Engineer: The target is the Gp37 protein, or possibly one domain of it: MTSSDALIEPRDASALERIEDTIVAALREGVSGTVKVDAFPADVMTYDFAGLDAAALVHYKGSSFRGRAGPASIDQSRRMNFAIVLLIRNLRGHRGAYHALEDIRLALQGVAFDGAGPAEIVSDALISEVEGQWRWEIVIGLDAPAIARHRRTPAAAMRPMVHTSPPTSQS
The starting design is a helical minibinder of 76 residues: MTAKEFLKKAINMDGEEILDFLYDYMEEIKGDEEAVDDLLDEMFDLYEELKKEGDKEGMRKVFEMIDERMKFFLHQ

Co-folded model of the target and the binder:
């Protein structure tokens, strides 16, 4: 690997990491200190609550890409979905769970993250209960452009003999 | 009507009637913060009891009621 490879580091990977980190930071500011906030762990069933009854765990849920719609454009629009999984071990203090769900919404709804947003709440739902651990999921959506790193060369700038391909369906 | 009395009746209804009955009850207790919290506490207690009994249909009914109760009061 040469240092020149660092100049073309994919911006999209960096954007996803920043967005996830920023969501975690926003949640840490917006929810009670009684809710542990982290990125989603490798094994949620053994997650260490550090003595708390609740955790909000963030993960990237995927994107849909649209808008290869422009016939001349290779840029796309991107809808990124992030899930905030709220885990609750003890519901006797369910007021905390109730506040946590509202705090999550209020911390994220309408917030713009570097080049993406403002965030929309896509859904919330009670997902499961397993051995006393109750799981809610809140999904947020962020719209952003997906800008191509390699731009199409304007016809005026192309060398005359780049490629000769027959039109597939054009005359 | 207390949350415990409500749930005792609701669990014996079919699934189609439960939600109408739940919404009526939630409208009745709306604005009473203690009653709203008590409803959720009793729902969780009932769910755990049904789980110990292995009553999966009852668990499904209460699970759905918990989801609806949480959603109903999140917008207050």
């Amino acid at each position: 690997m040469t240092s020149s490879d660092a100049l073309i580091e994919p911006r999209d990977a960096s954007a996803l990491e920043r967005i996830e980190d920023t969501i975690v930071a926003a949640l840490r500011e917006g929810v009670s200190g009684t809710v542990k906030v982290d990125a989603f762990p490798a094994d949620v069933m053994t997650y260490d609550f550090a003595g708390l009854d609740a955790a909000a765990l963030v993960h990237y849920k995927g994107s849909s890409f649209r808008g290869r719609a422009g016939p001349a454009s290779i840029d796309q629009s991107r809808r990124m979905n992030f899930a905030i999984v709220l885990l609750i071990r003890n519901l006797r203090g369910h007021r905390g769970a109730y506040h946590a769900l509202e705090d999550i919404r209020l911390a994220l709804q309408g917030v713009a993250f570097d080049g993406a947003g403002p965030a929309e709440i896509v859904s919330d739902a009670l997902i499961s209960e397993v051995e006393g651990q109750w799981r809610w999921e809140i999904v947020i959506g962020l719209d952003a452009p997906a800008i191509a790193r390699h731009r199409r060369t304007p016809a005026a700038a192309m060398r005359p003999m780049v490629h000769t391909s027959p039109p597939t369906s054009q005359s | 009507m207390t949350a415990k009395e409500f749930l005792k009746k609701a669990i014996n209804m079919d699934g189609e009637e439960i939600l109408d009955f739940l919404y009526d009850y939630m409208e009745e207790i709306k604005g009473d913060e203690e009653a709203v919290d008590d409803l959720l506490d009793e729902m969780f207690d009932l769910y755990e009891e049904l789980k110990k009994e292995g009553d999966k249909e009852g668990m499904r009914k209460v699970f759905e009621m918990i989801d609806e109760r949480m959603k109903f009061f999140l917008h207050q």
How does it sit on the target?

Analyst: The prediction gives it no reliable position. Every structure and every gain or loss discussed here is a computed estimate, not a measurement.

Engineer: Is swapping in D67F and R69F on the binder harmful or helpful?

Analyst: Harmful, the prediction says. Two charged residues on helix 4 become aromatic, but the binder still finds no settled position, so contacts cannot explain the drop. The starting design stays the running best.

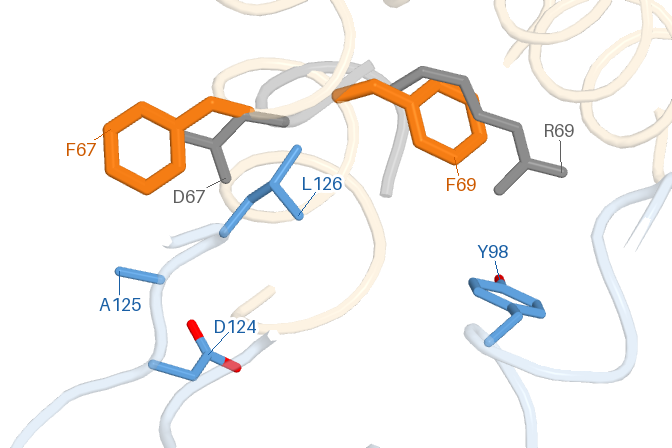
Binder swaps D67F and R69F with target Tyr98, Asp124, Ala125 and Leu126, showing old side chains in gray, new ones in orange and the target in blue. Here and below, any dashes link polar atoms that lie close in one sampled model; a bond that most other predictions lack is treated as absent in the text.

Engineer: Do D37F and R69F strengthen how the binder holds onto the target?

Analyst: Yes, predicted binding strengthens greatly, and this becomes the running best. The binder now docks in a defined way. Its Phe37, on helix 3, lies against target Arg95, Tyr98 and His99, while its Phe69, on helix 4, also meets Tyr98. Rings can cover aromatic neighbors and an arginine's flat face, which plausibly suits this target helix, though neither swap can be credited alone.

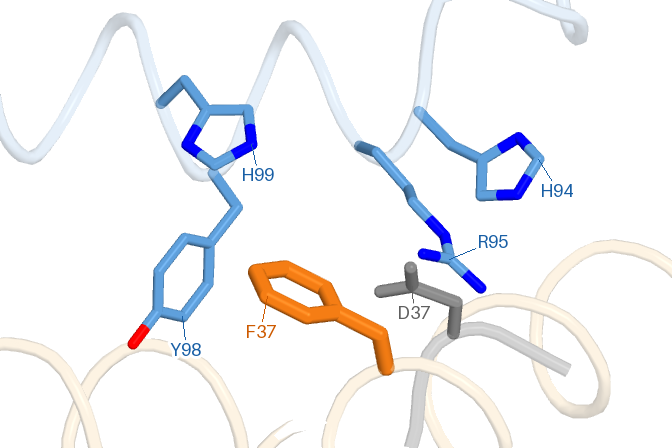
Binder swap D37F with target His94, Arg95, Tyr98 and His99.

Engineer: Tell me whether F44Q with Y47W tends to improve or spoil binding.

Analyst: It spoils predicted binding badly. In the running best, helix 3 sets Phe44 against target His94 and Trp134, while Tyr47 touches target Trp134 and hydrogen-bonds to target Glu129. The variant has no dependable placement. Glutamine gives up a ring and tryptophan gives up a hydroxyl while adding bulk, and either could unseat the helix.

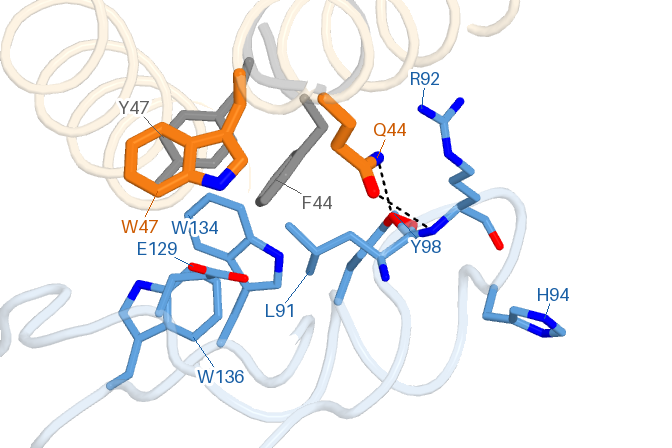
Binder swaps F44Q and Y47W with target Leu91, Arg92, His94, Tyr98, Glu129, Trp134 and Trp136.

Engineer: Are K51I and F69M harmful or helpful?

Analyst: Very harmful, by the prediction. Binder Lys51, on helix 3, forms a salt bridge with target Glu129, which uncharged isoleucine only grazes. Binder Met69 fails to keep the phenylalanine's contact with target Tyr98. Binder Lys71 also loses its hydrogen bond to the backbone of target Asp124, so both helices give something up.

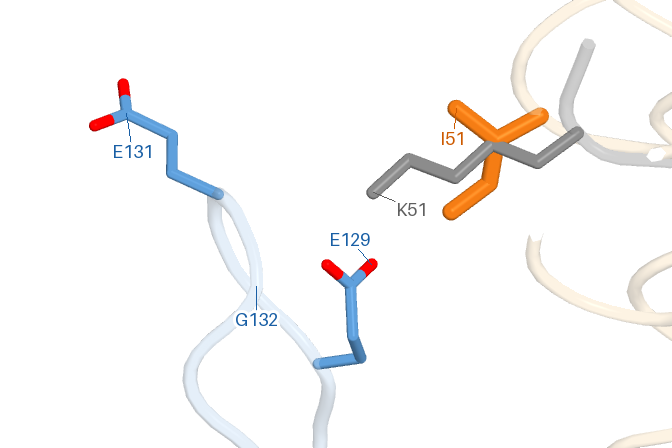
Binder swap K51I with target Glu129, Glu131 and Gly132.

Engineer: Do K51R and K71S strengthen the hold?

Analyst: No, modelled binding gets much weaker. Binder Arg51 keeps the salt bridge to target Glu129, and binder Phe44 gains contact with target Leu91. But Ser71, on helix 4, hardly reaches target Asp124, whose backbone the longer lysine hydrogen-bonds. That lost reach is a plausible cause, although arginine may carry its own cost.

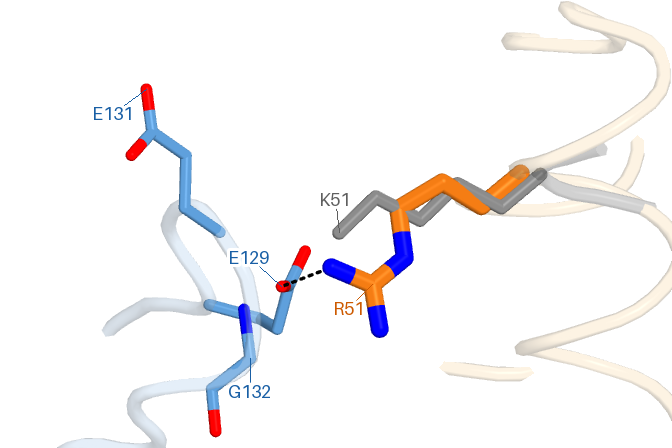
Binder swap K51R with target Glu129, Glu131 and Gly132.

Engineer: Does M26L with E68Q tend to improve or spoil binding?

Analyst: It improves predicted binding, and both swaps join D37F and R69F in the running best. Neither position 26, on helix 2, nor position 68, on helix 4, touches the target consistently before or after. The changes appear elsewhere: binder Met70 gains contact with target Ala97, and binder Lys71 and Leu74 settle against target Asp124, with Leu74 leaving target Tyr98 and Glu102. Helix 4 may be seated a little differently, but the contacts don't show which swap does that, or how.

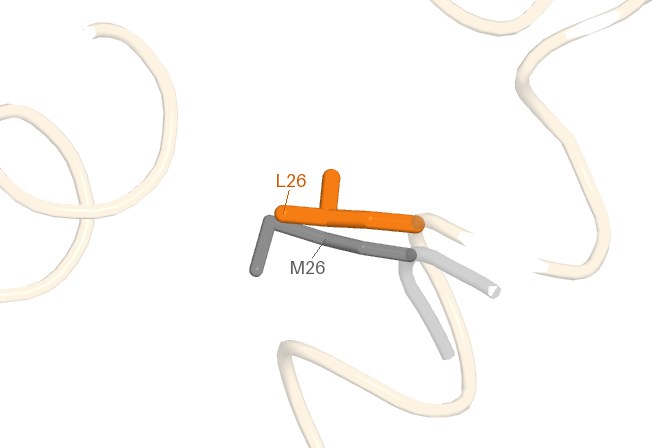
Binder swap M26L, with no target residue near enough to draw.

Engineer: Is the pair L40F and Y47I harmful or helpful?

Analyst: Strongly harmful, as computed. Binder Leu40, on helix 3, fits against target Arg95 and Tyr98, where phenylalanine may be too bulky. Isoleucine at 47 has neither tyrosine's hydroxyl for target Glu129 nor its ring for target Trp134. The binder no longer docks convincingly, and the running best stands.

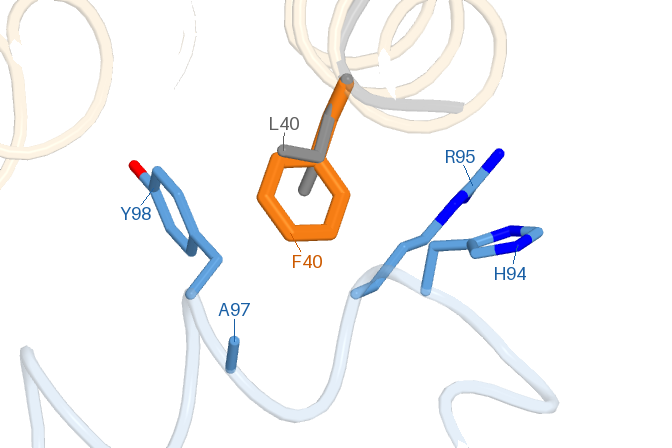
Binder swap L40F with target His94, Arg95, Ala97 and Tyr98, the variant overlaid on the earlier design's pose.

Engineer: Do F37Y and D41S strengthen binding?

Analyst: No, it is predicted to be much weaker. Binder Tyr37 still touches target Arg95 and hydrogen-bonds to the backbone of target Arg92, but loses the phenylalanine's contacts with Tyr98 and His99. One turn along helix 3, Ser41 cannot replace the salt bridge from binder Asp41 to target Arg95. Binder Leu40 also leaves that arginine, while binder Val36 picks up target Tyr98. The new contacts seem a poor trade for the lost packing and charge pairing.

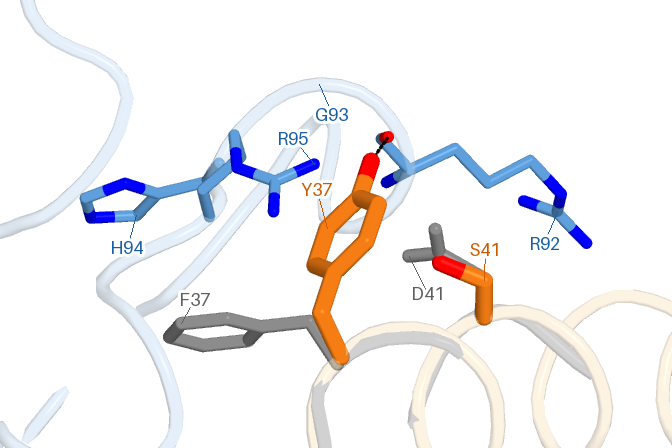
Binder swaps F37Y and D41S with target Arg92, Gly93, His94 and Arg95, the old binder overlaid on the new pose.

Engineer: Tell me whether F63I with K71R tends to improve or spoil binding.

Analyst: It spoils it severely in the model. Binder Phe63, on helix 4, covers Leu126, Ser128 and Trp134 on the target's strands, a surface that branched isoleucine may cover less well. Arginine at 71 keeps the charge but may not copy lysine's fit against target Asp124. The variant's position is too uncertain to tell which matters.

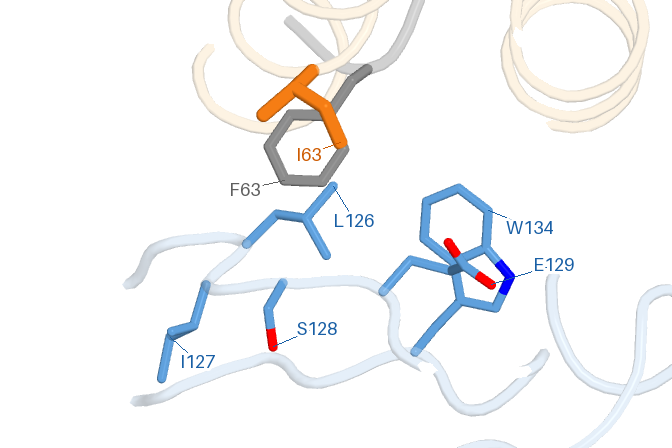
Binder swap F63I with target Leu126, Ile127, Ser128, Glu129 and Trp134.

Engineer: Are F37D and K51H harmful or helpful?

Analyst: Very harmful, going by the prediction, and the defined docking disappears. Restoring the binder's original aspartate removes the ring that lies on target Arg95, Tyr98 and His99. Histidine at 51 is shorter than lysine and mostly neutral, so it is probably a poor partner for target Glu129. Helix 3 may thus lose support at both ends.

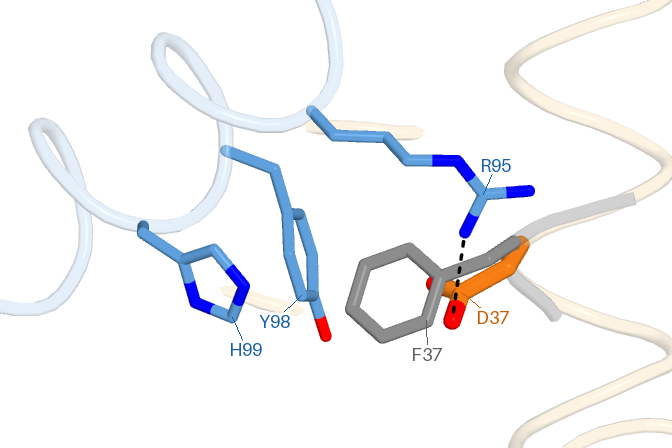
Binder swap F37D with target Arg95, Tyr98 and His99.

Engineer: Do K51V and I66Y strengthen the hold?

Analyst: No, computed binding falls sharply, with no trustworthy placement left. Valine at 51 cannot make a salt bridge to target Glu129. Binder Ile66, on helix 4, nestles among target Leu126, Trp134 and Trp136, and a long tyrosine with a polar tip may not fit that hydrophobic spot.

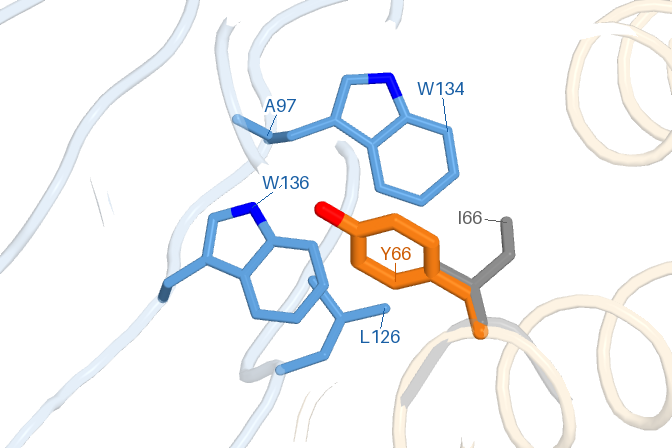
Binder swap I66Y with target Ala97, Leu126, Trp134 and Trp136, the variant overlaid on the earlier design's pose.

Engineer: Does K9I with F72W tend to improve or spoil binding?

Analyst: It spoils predicted binding considerably. Position 9, on helix 1, and position 72, on helix 4, have no lasting target contact in either form. Yet binder Met70 loses target Ala97, binder Lys71 loses its hydrogen bond to target Asp124, and the backbone of binder Leu74 loses one to target Arg105. Altered packing within the binder might shift helix 4, but that is only an inference.

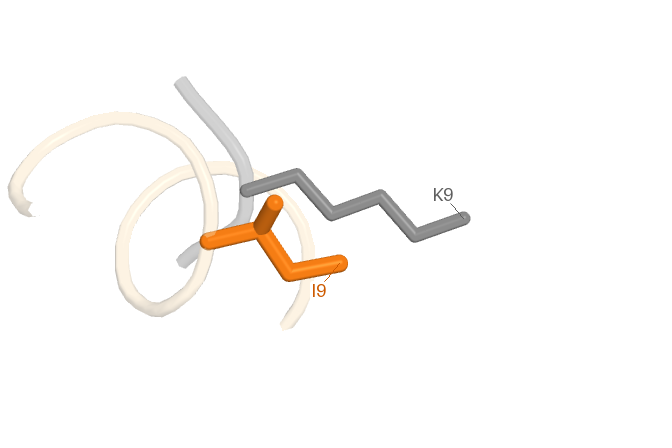
Binder swap K9I, with no target residue near enough to draw.

Engineer: Is K51R with L74M harmful or helpful?

Analyst: Markedly harmful, as modelled. Binder Arg51 again keeps the salt bridge, and binder Glu48 no longer sits close to the like charge of target Glu129, which ought to help. On helix 4, however, Met74 touches target Arg105 and Asp124 but loses leucine's contact with Leu101 and the backbone hydrogen bond to Arg105. Leucine's branched shape may fit better, though both steps containing Arg51 fare poorly, so it remains suspect too.

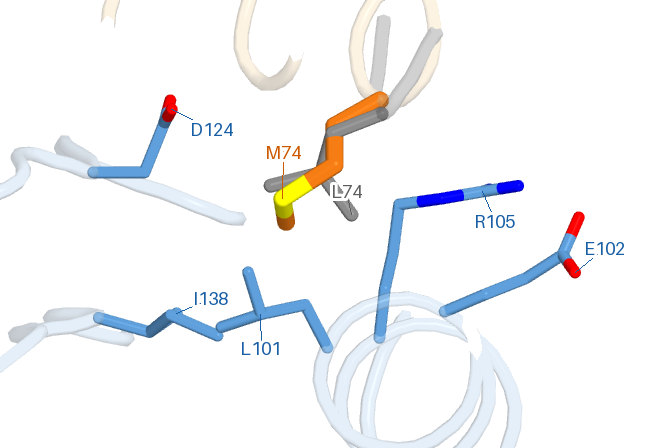
Binder swap L74M with target Leu101, Glu102, Arg105, Asp124 and Ile138.

Engineer: Do D45N and M70S strengthen binding?

Analyst: No, the expected hold is far weaker. On helix 3, Asp45 has no regular target partner and Asn45 merely brushes target Leu91. Binder Met70 reaches across target Ala97, Tyr98, Leu101 and Trp136, linking helix and strand, whereas serine keeps only Trp136. Binder Leu74 also loses its hydrogen bond to target Arg105. An underfilled hydrophobic patch seems the likelier cause.

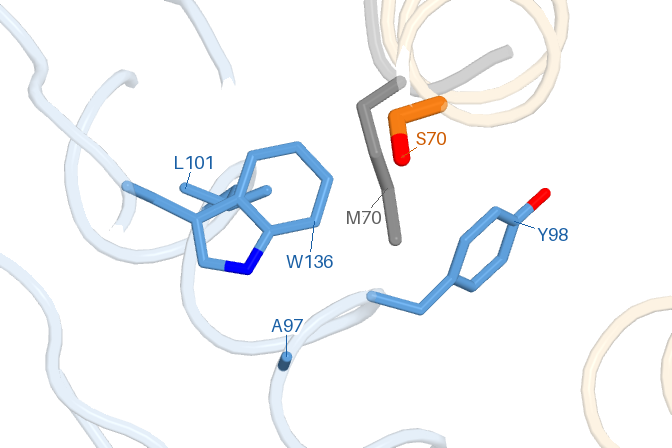
Binder swap M70S with target Ala97, Tyr98, Leu101 and Trp136.

Engineer: Tell me whether F63Y with F69M tends to improve or spoil binding.

Analyst: It spoils it heavily, according to the prediction. Binder Tyr63 still rests on target Leu126 and Trp134 and adds hydrogen bonds to the backbone of Leu126, Ile127 and Ser128. But binder Met69 again drops target Tyr98. Binder Val36 gains that tyrosine, while binder Leu40 leaves target Arg95, and binder Lys71 and Leu74 lose their hydrogen bonds to target Asp124 and Arg105. Accommodating the hydroxyl, losing the ring at 69, or both may displace the binder.

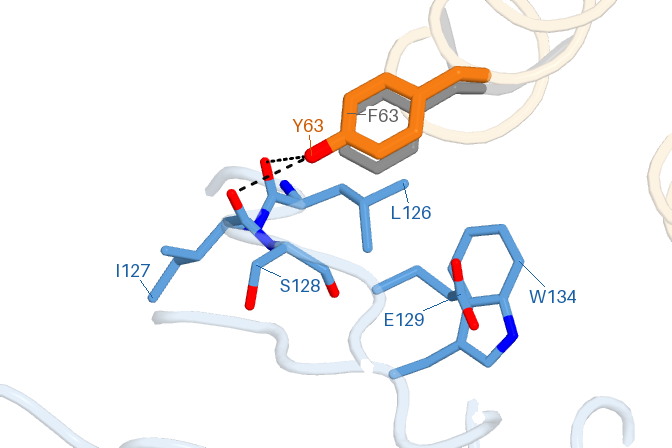
Binder swap F63Y with target Leu126, Ile127, Ser128, Glu129 and Trp134.

Engineer: Which design comes out best overall?

Analyst: The one carrying M26L, D37F, E68Q and R69F. It has a confidently modelled interface and is predicted to bind far better than the start: MTAKEFLKKAINMDGEEILDFLYDYLEEIKGDEEAVFDLLDEMFDLYEELKKEGDKEGMRKVFEMIDQFMKFFLHQ

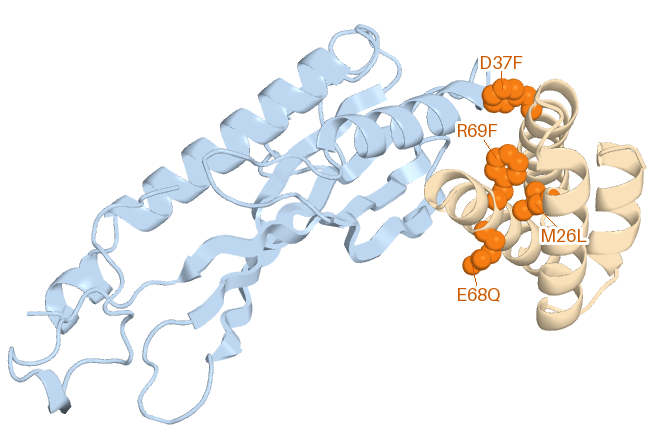
The whole final complex, with the target in pale blue, the binder in pale orange and side chains that differ from the start as orange spheres.

Engineer: What does this target want from a binder?

Analyst: The predictions favor two helices lying across a hydrophobic, aromatic surface, with polar contacts around its edge. Since the swaps come in pairs, the preference at any single position is an inference.

On binder helix 3, they favor phenylalanine at 37 and leucine at 40 against target Arg95 and Tyr98, with aspartate at 41 pairing with that arginine. Phenylalanine at 44 and tyrosine at 47 meet target Trp134, and that tyrosine and lysine at 51 engage target Glu129.

On binder helix 4, they favor phenylalanine at 63 and isoleucine at 66 over target Leu126 and Trp134, phenylalanines at 69 and 73 on target Tyr98, and methionine at 70 and leucine at 74 reaching target Leu101. Binder Asp67 hydrogen-bonds to the backbone of target Leu126, while binder Lys71 and His75 hold target Asp124.

The predictions argue against shrinking the hydrophobic anchors, crowding positions 40 and 66, breaking the salt bridges, or trading packing for extra hydrogen bonds. Even similar side chains and swaps away from the interface call for care, since they can accompany a predicted loss of grip along helix 4.